# Mutating an antibody Fv against a glutaredoxin domain-containing protein

The target is a glutaredoxin domain-containing protein from Gammaproteobacteria: MIEIWSKPNCVFCDKAEMLCKMKSLEYKKYMLDVDYSREDFMEKFPEARTFPQITMDGNYIGGFTELDAHLA

The starting antibody Fv is: VH: QVQLVQSGAEVKETGESLNISCKVSGNSSSSDVFSWVRQMPGNGLEWMGRIAAKRSDTNYRPSFQGHVTISADKSTSTAYLQWRSLKASDTAMYYCARKVMEDTDDSNLIFFNHIWGQGTMVTVSS VL: EIVMTQSPLTLPVTPGAPASISCRSSQSLLGSEGVNLLDWYLQKPGQSPQLLIYLASNRASGVPDRFSGSGSGTDFTLKISRVEAEDVGVYYCMQSVQLPDFGQGTRLEIK

Folding the sequences together gives this model.
Amino acid sequence: MIEIWSKPNCVFCDKAEMLCKMKSLEYKKYMLDVDYSREDFMEKFPEARTFPQITMDGNYIGGFTELDAHLA
Amino acid sequence: QVQLVQSGAEVKETGESLNISCKVSGNSSSSDVFSWVRQMPGNGLEWMGRIAAKRSDTNYRPSFQGHVTISADKSTSTAYLQWRSLKASDTAMYYCARKVMEDTDDSNLIFFNHIWGQGTMVTVSS
Amino acid sequence: EIVMTQSPLTLPVTPGAPASISCRSSQSLLGSEGVNLLDWYLQKPGQSPQLLIYLASNRASGVPDRFSGSGSGTDFTLKISRVEAEDVGVYYCMQSVQLPDFGQGTRLEIK
């Protein structure tokens, strides 16, 4: 289960979702200020500097760059 | 308007304990990320560590691990920096900073700023 | 630990002249999505630090456009196109690839 913490107008968030679709992987996408707050994001990913932030089976992967490398 | 107010200046002796505080005032969430930054007299800034208060998740610069304790009380939106036994080399200005996500542009970048406290001067005489 | 090295350490500038501050890191600051994890801060005399530039080249809200950041990988530059009296203070670069590290600081002075 891949989980994608996303925001509106985020190219790499769209790429992460598309990568999951292309590889037929089960995923959930969460939207900032709809599904989670800014404070929730900062608490969950205190070192993050970019969107998206991605976990796989509850384990931190990183951003799109790290997901793409992981799935290669 | 959110502000960080730090506890007042301290004059201590080596071997004494100390707890300094950093309180969020104004309308704020109970979920906060606080950092502590040291500035020794005449020197630059040193990041000491941070806490994600809701989960009590801390991360320390190794040189400070075991010498200081960073804690928080999310019910009062207050972060703490604590020493069990002060050294003369602990003489410094200590800043707290609260991470804030800014919503400034449509991009994948996370823009963070920090709201900074006014600093707490700690003087430790030997 | 990533060592951050700034130059010059002291920078005297005539008002209205340009200024340039270099920051070099001991390893690449390139992170996810091709973003450089390098920020610039200013500490004015008697004040707390304030963010100027985030992620190498993006101005923080309210920062005048005479400030600009550039660079990638291990070499970064902060430029002030026209120095004003209010720009006096110490400029720090900071990496956030792992545990944050500040450079030693560059003291900008009016001469």

Numbering is sequential along each chain, not by an antibody scheme. Antibody residues carry the prefix VH or VL, and unprefixed residues belong to the target. Every effect on binding described here, like every structure, is computed rather than measured.

The site includes a target helix spanning R38 to K44 and the following loop, P46 to F51. The VH loops cover both, with CDR-H3 also reaching K7, N9 and F12. VL meets R49 and T50, along with F12 and the helical residues F64 to E66.

Each trial mutates the best design so far, called the reference, and is compared with it.

## Trial 1: VH R50L

In CDR-H2, VH R50 rests against P46 and forms a salt bridge with E47. With leucine here, the design ranks worse.

Leucine keeps the P46 contact but cannot pair with a charge. A new hydrogen bond from VH N59 to E47 apparently does not compensate, and CDR-H3 also loses contacts with K7, F12 and F51.

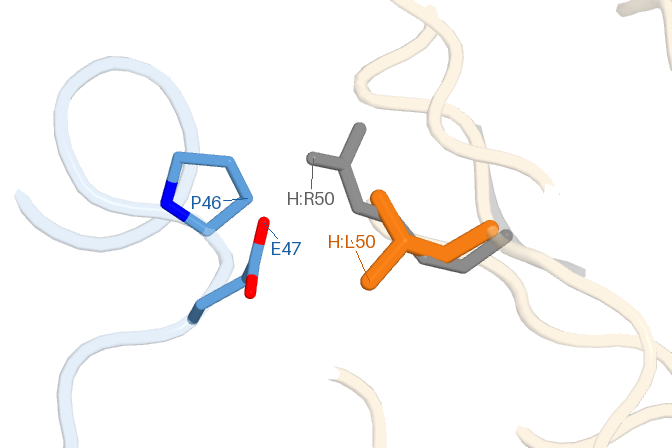
VH R50L is shown near P46 and E47, with the old side chain gray, the new one orange and target residues blue. The close-ups each come from a single predicted structure, whose polar contacts are dashed; the description keeps to bonds found in a majority of the models.

## Trial 2: VH F112Q

The ring of VH F112, in CDR-H3, lies against M42 and R49. Replacing it with glutamine is expected to enhance affinity, and this design becomes the reference.

Glutamine leaves M42, stays against R49 and hydrogen-bonds to the A48 backbone, while VH N108 loses touch with F12. An amide may suit the polar backbone of this target loop better than an aromatic ring does.

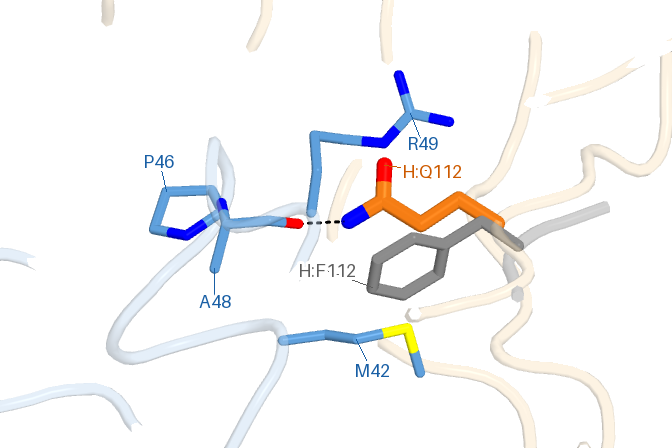
VH F112Q is shown with M42, P46, A48 and R49.

## Trial 3: VH M101I, VH D103E and VL E33Y

In CDR-H3, VH M101 nestles among R38, F41, M42 and F51, and VH D103 forms a salt bridge with R38. In CDR-L1, VL E33 touches F12 and F64 and hydrogen-bonds to F64 and T65. The combination ranks far worse.

Isoleucine loses F41 and F51, the longer glutamate only grazes R38, and tyrosine gains T50 but gives up the T65 bonds. Any of these losses could contribute.

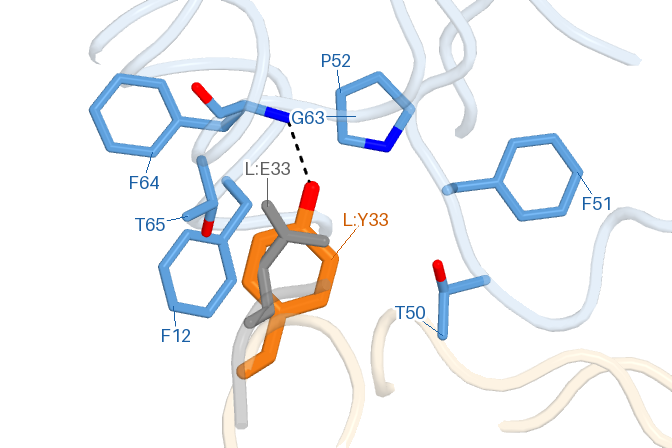
VL E33Y is shown with target residues including F12, T50, F64 and T65.

## Trial 4: VH R55Y

VH R55, in CDR-H2, holds its positive charge near that of K44. Tyrosine leaves predicted binding about the same and is not kept.

The ring lies against E43 and K44 and removes the like-charge pairing, which suggests that this repulsion costs little.

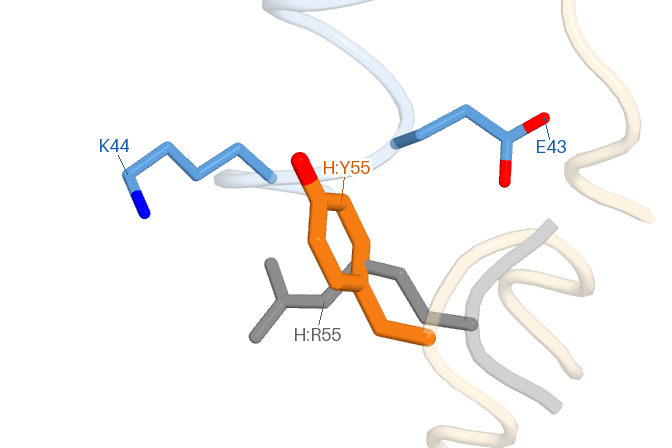
VH R55Y appears beside E43 and K44.

## Trial 5: VL S96D

VL S96, in CDR-L3, hydrogen-bonds to R49. Aspartate comes out level in the prediction, so serine stays.

The hydrogen bond becomes a salt bridge. Because R49 already pairs with VL D39, another acid may gain no more than it costs to strip of water.

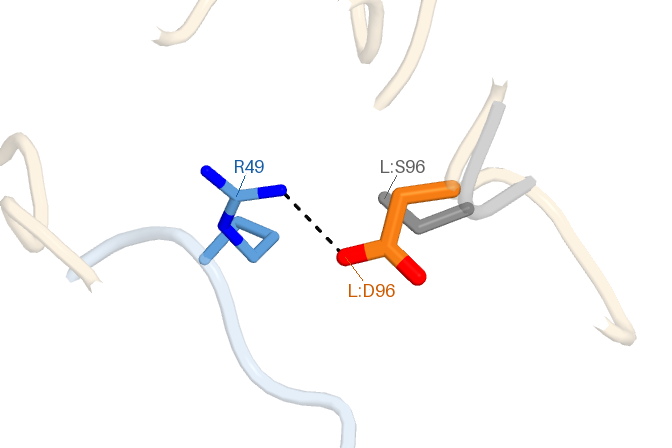
VL S96D appears beside R49.

## Trial 6: VL D39V

Valine replaces VL D39, the CDR-L1 salt-bridge partner of R49. The mutation is predicted to diminish binding greatly.

Valine makes no stable target contact, and VL E33 loses its F12 contact and its bond to the F64 backbone. The charge pair probably helps position the wider VL interface.

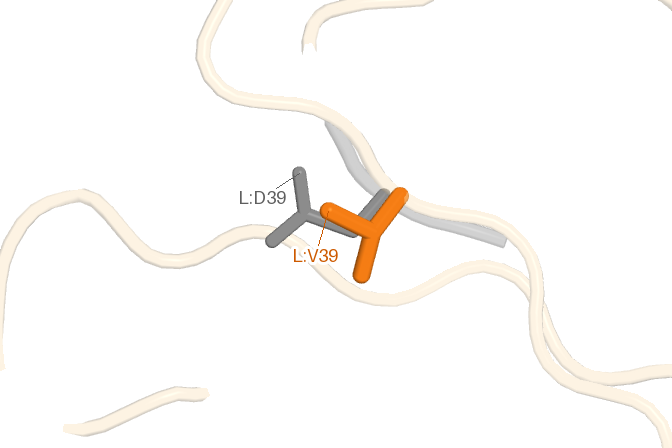
VL D39V is shown with the old binder overlaid on the new pose and no target residue near enough to draw.

## Trial 7: VH S107L, VH I110V and VL D39N

In CDR-H3, the VH S107 backbone bonds to K7, while VH I110 fits against F41 and A48 through F51 and pairs backbones with R49. VL D39 supplies the R49 salt bridge. This variant comes out far behind in the prediction.

No reliable binding pose emerges, so contacts cannot explain the result. Shortening a well-surrounded isoleucine and neutralizing the aspartate are both plausible costs, but neither is isolated.

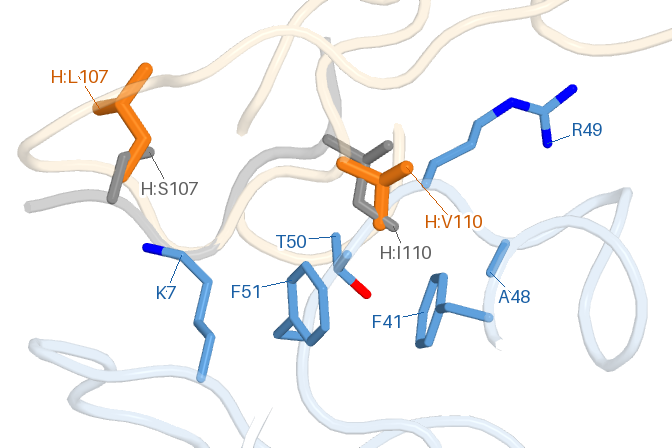
VH I110V and VH S107L are shown with K7, F41 and A48 through F51.

## Trial 8: VH D106V, VH S107P and VL L37M

VH D106, in CDR-H3, touches and hydrogen-bonds to N9, and the VH S107 backbone bonds to K7. VL L37, in CDR-L1, leans on R49. Together the mutations are predicted to boost binding, and all three join the reference.

Valine leaves N9 and only brushes K7, proline keeps the K7 bond, and methionine stays against R49. VH N108 regains F12 but loses a side-chain bond to the F51 backbone. Proline may stiffen the loop in a useful shape, though no single mutation can be credited.

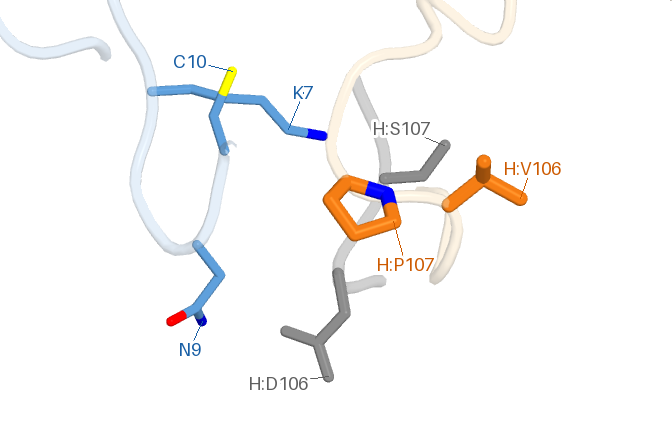
VH S107P and VH D106V appear near K7, N9 and C10.

## Trial 9: VL D39W

Tryptophan takes the place of the aspartate paired with R49. This is expected to reduce affinity sharply.

The ring lies against R49 without a salt bridge, VL L55 loses R49, and VL E33 loses some contact with F64 and T65. Bulk seems a poor substitute for charge here.

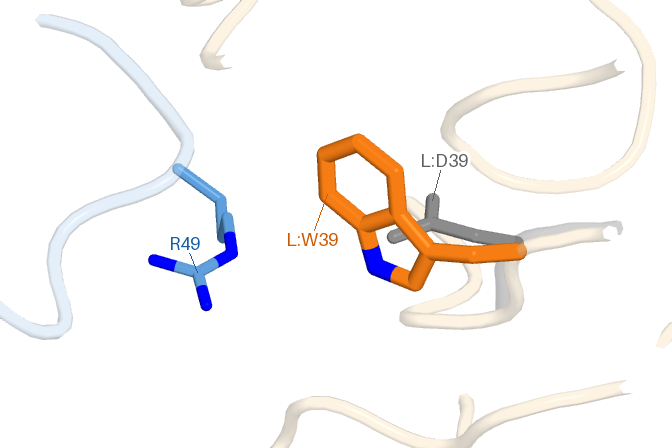
VL D39W is shown beside R49.

## Trial 10: VH D32N, VH R55Y and VL S96D

VH D32, in CDR-H1, bonds to E43 through its backbone. VH R55 now only skims E43 and K44, and VL S96 hydrogen-bonds to R49. The variant ranks about the same and is not adopted.

Asparagine preserves the backbone bond, tyrosine meets E43, and aspartate forms a salt bridge with R49. Added contacts need not improve predicted affinity.

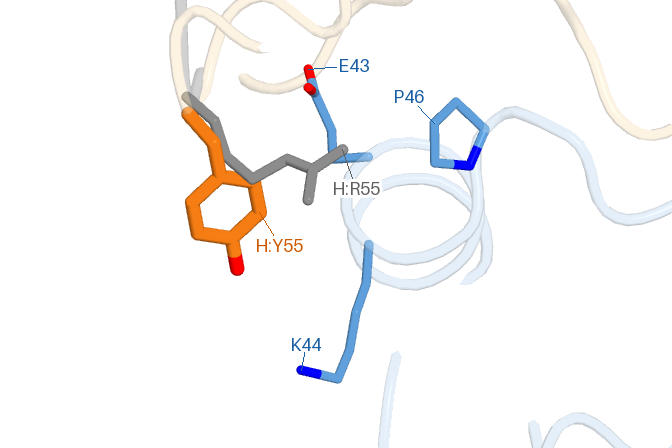
VH R55Y is shown with E43, K44 and P46.

## Trial 11: VH R55Y

Tyrosine alone now replaces VH R55, which has little contact with E43 and K44 in this reference. Predicted binding is essentially unchanged, and arginine stays.

The ring settles against both residues, and nearby VH positions gain contacts with E39, E43 and P46. This position appears to tolerate either side chain.

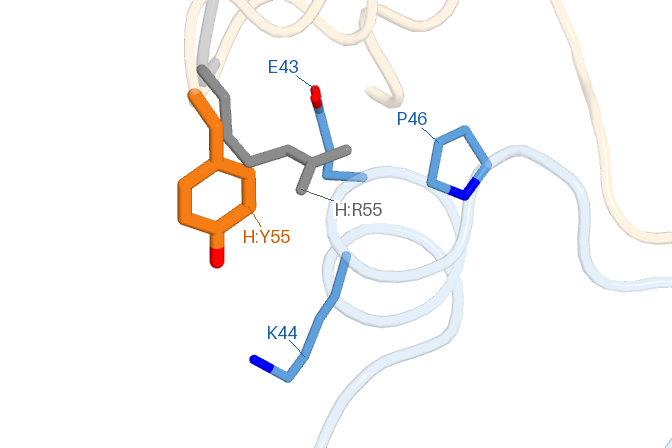
VH R55Y appears alongside E43, K44 and P46.

## Trial 12: VL E33N

VL E33 touches F12 and F64 and hydrogen-bonds to the F64 and T65 backbones, although it sits near the like-charged E66. With asparagine, the design ranks worse.

Asparagine retains F12 and some bonding to T65 and gains a bond to the F51 backbone, but loses F64 and the T65 backbone. Glutamate's reach to those backbone groups probably outweighs any repulsion from E66.

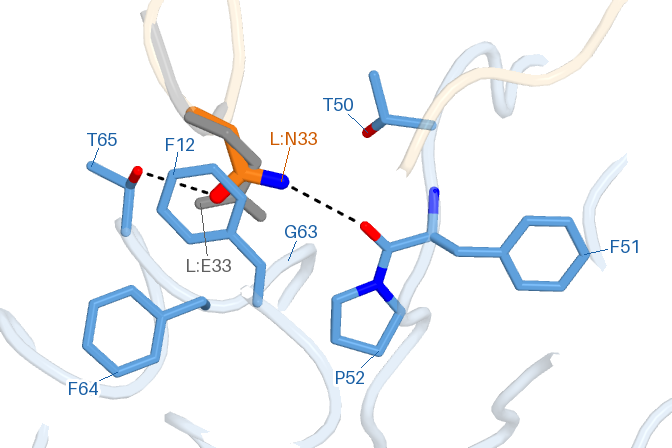
VL E33N is shown with target residues including F12, F51, F64 and T65.

## Trial 13: VH D32N, VH K99L and VL S96D

VH K99, in CDR-H3, lies along M42 and hydrogen-bonds to the P46 backbone. The VH D32 backbone bonds to E43, and VL S96 to R49. The set comes out behind in the prediction.

Leucine touches M42 and P46 without the hydrogen bond, which VH Q112 now supplies. Asparagine scarcely reaches E43, and aspartate pairs with R49. Losing the lysine is the likeliest cost, since the other mutations are tolerated in trial 10.

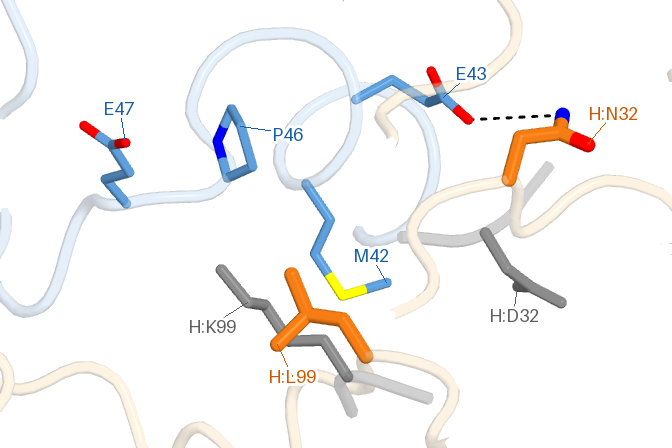
VH K99L and VH D32N appear with M42, E43, P46 and E47.

## Trial 14: VL D39Y

The acid paired with R49 now becomes tyrosine. The change is predicted to diminish binding.

Tyrosine hydrogen-bonds to R49, perhaps explaining a milder loss than with valine or tryptophan. Across the interface, CDR-H1 gains contacts with E39 and D40, while VH R50 loses P46 and E47, suggesting a shifted fit.

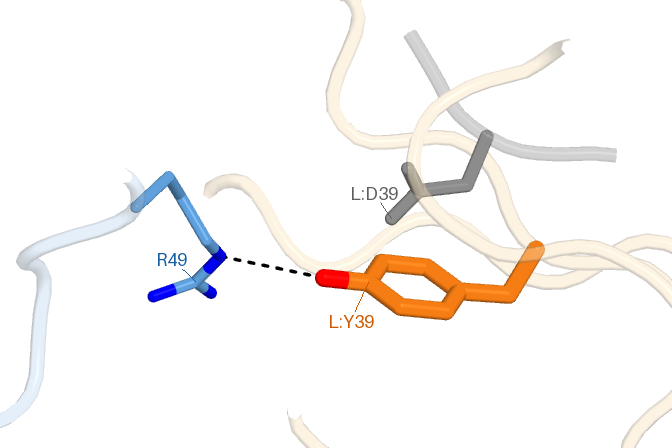
VL D39Y is shown next to R49.

## Trial 15: VH K54T

VH K54, in CDR-H2, touches E43 and bonds to it through its own backbone. Threonine ranks about level, and the reference stands.

The backbone bond survives, and the hydroxyl adds a bond to E43. The backbone may matter more here than the side chain.

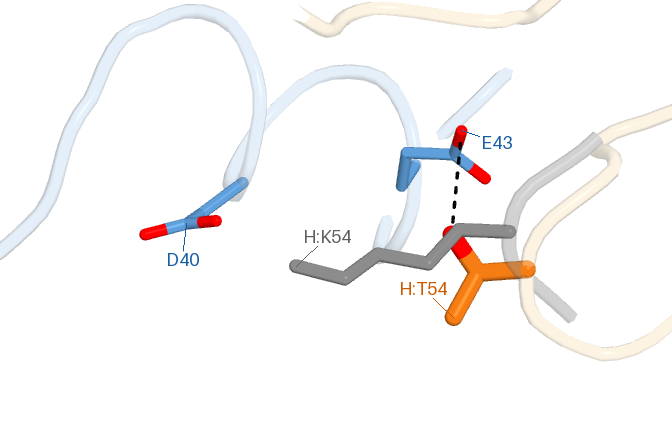
VH K54T appears near D40 and E43.

## Trial 16: VH V33K, VH N59R and VL S32G

VH V33, in CDR-H1, sits against M42 and P46. VH N59, in CDR-H2, grazes E47, and VL S32, in CDR-L1, hydrogen-bonds to E66. These mutations are expected to reduce affinity greatly.

Lysine trades the nonpolar contacts for a salt bridge with E43, while arginine and glycine make no lasting contact. The VH R50 bridge to E47 also disappears. A long, charged residue may disrupt the fit at M42 and P46, but its share is uncertain.

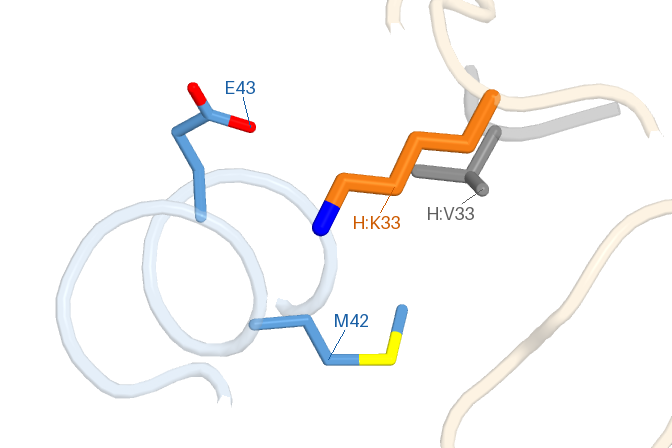
VH V33K is shown near M42 and E43, with the old binder overlaid on the new pose.

## Trial 17: VH D32N, VH R55Y and VH K99L

In the reference, the VH D32 backbone bonds to E43, VH R55 skims E43 and K44, and VH K99 engages M42 and the P46 backbone. The combination ranks worse.

Asparagine keeps its backbone bond and tyrosine touches E43, but leucine again meets M42 and P46 without a hydrogen bond. Comparison with trials 10 and 13 points toward VH K99L, although it is never tested alone.

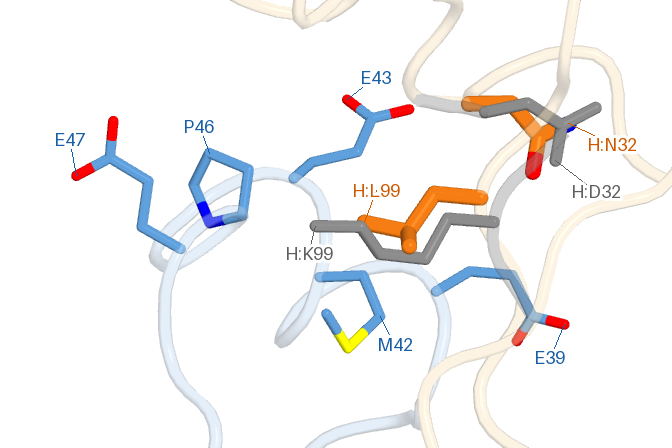
VH K99L and VH D32N are shown with E39, M42, E43, P46 and E47.

## The final design

The best design is the reference from trial 8: VH: QVQLVQSGAEVKETGESLNISCKVSGNSSSSDVFSWVRQMPGNGLEWMGRIAAKRSDTNYRPSFQGHVTISADKSTSTAYLQWRSLKASDTAMYYCARKVMEDTDVPNLIFQNHIWGQGTMVTVSS VL: EIVMTQSPLTLPVTPGAPASISCRSSQSLLGSEGVNMLDWYLQKPGQSPQLLIYLASNRASGVPDRFSGSGSGTDFTLKISRVEAEDVGVYYCMQSVQLPDFGQGTRLEIK

It carries VH D106V, VH S107P, VH F112Q and VL L37M. It ranks better than the starting Fv, and its interface is predicted with confidence.

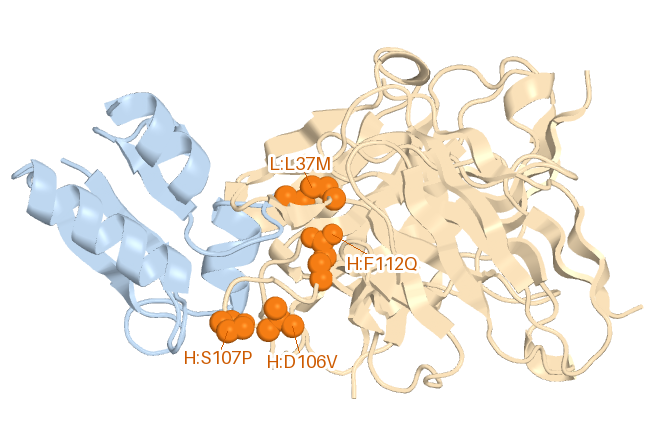
The final complex shows the target in pale blue, the binder in pale orange and the mutated side chains as orange spheres.

## What this target wants from a binder

The predictions favor surrounding target R49, with aspartate at VL 39 as its charge partner and VL M37, VL L55, VL S96 and VH Q112 alongside. Glutamine is preferred to phenylalanine at VH 112, although its bond to A48 is absent from the final model.

They also favor long, charged side chains where these reach specific partners: arginine at VH 50 for E47, glutamate at VL 33 for the F64 and T65 backbones, and probably lysine at VH 99 for the P46 backbone.

Nonpolar VH V33, VH M101 and VH I110 cover the patch formed by F41, M42, P46 and F51, with VH D103 pairing with R38 nearby. The case for keeping them rests on combined mutations, as does the case for VH V106, VH P107 and VL M37.

The substitutions tried at VH 54, VH 55 and VL 96 make little predicted difference. The predictions argue most clearly against replacing the charges at VL 39, VH 50 or VL 33 with neutral side chains, even ones that still touch the target.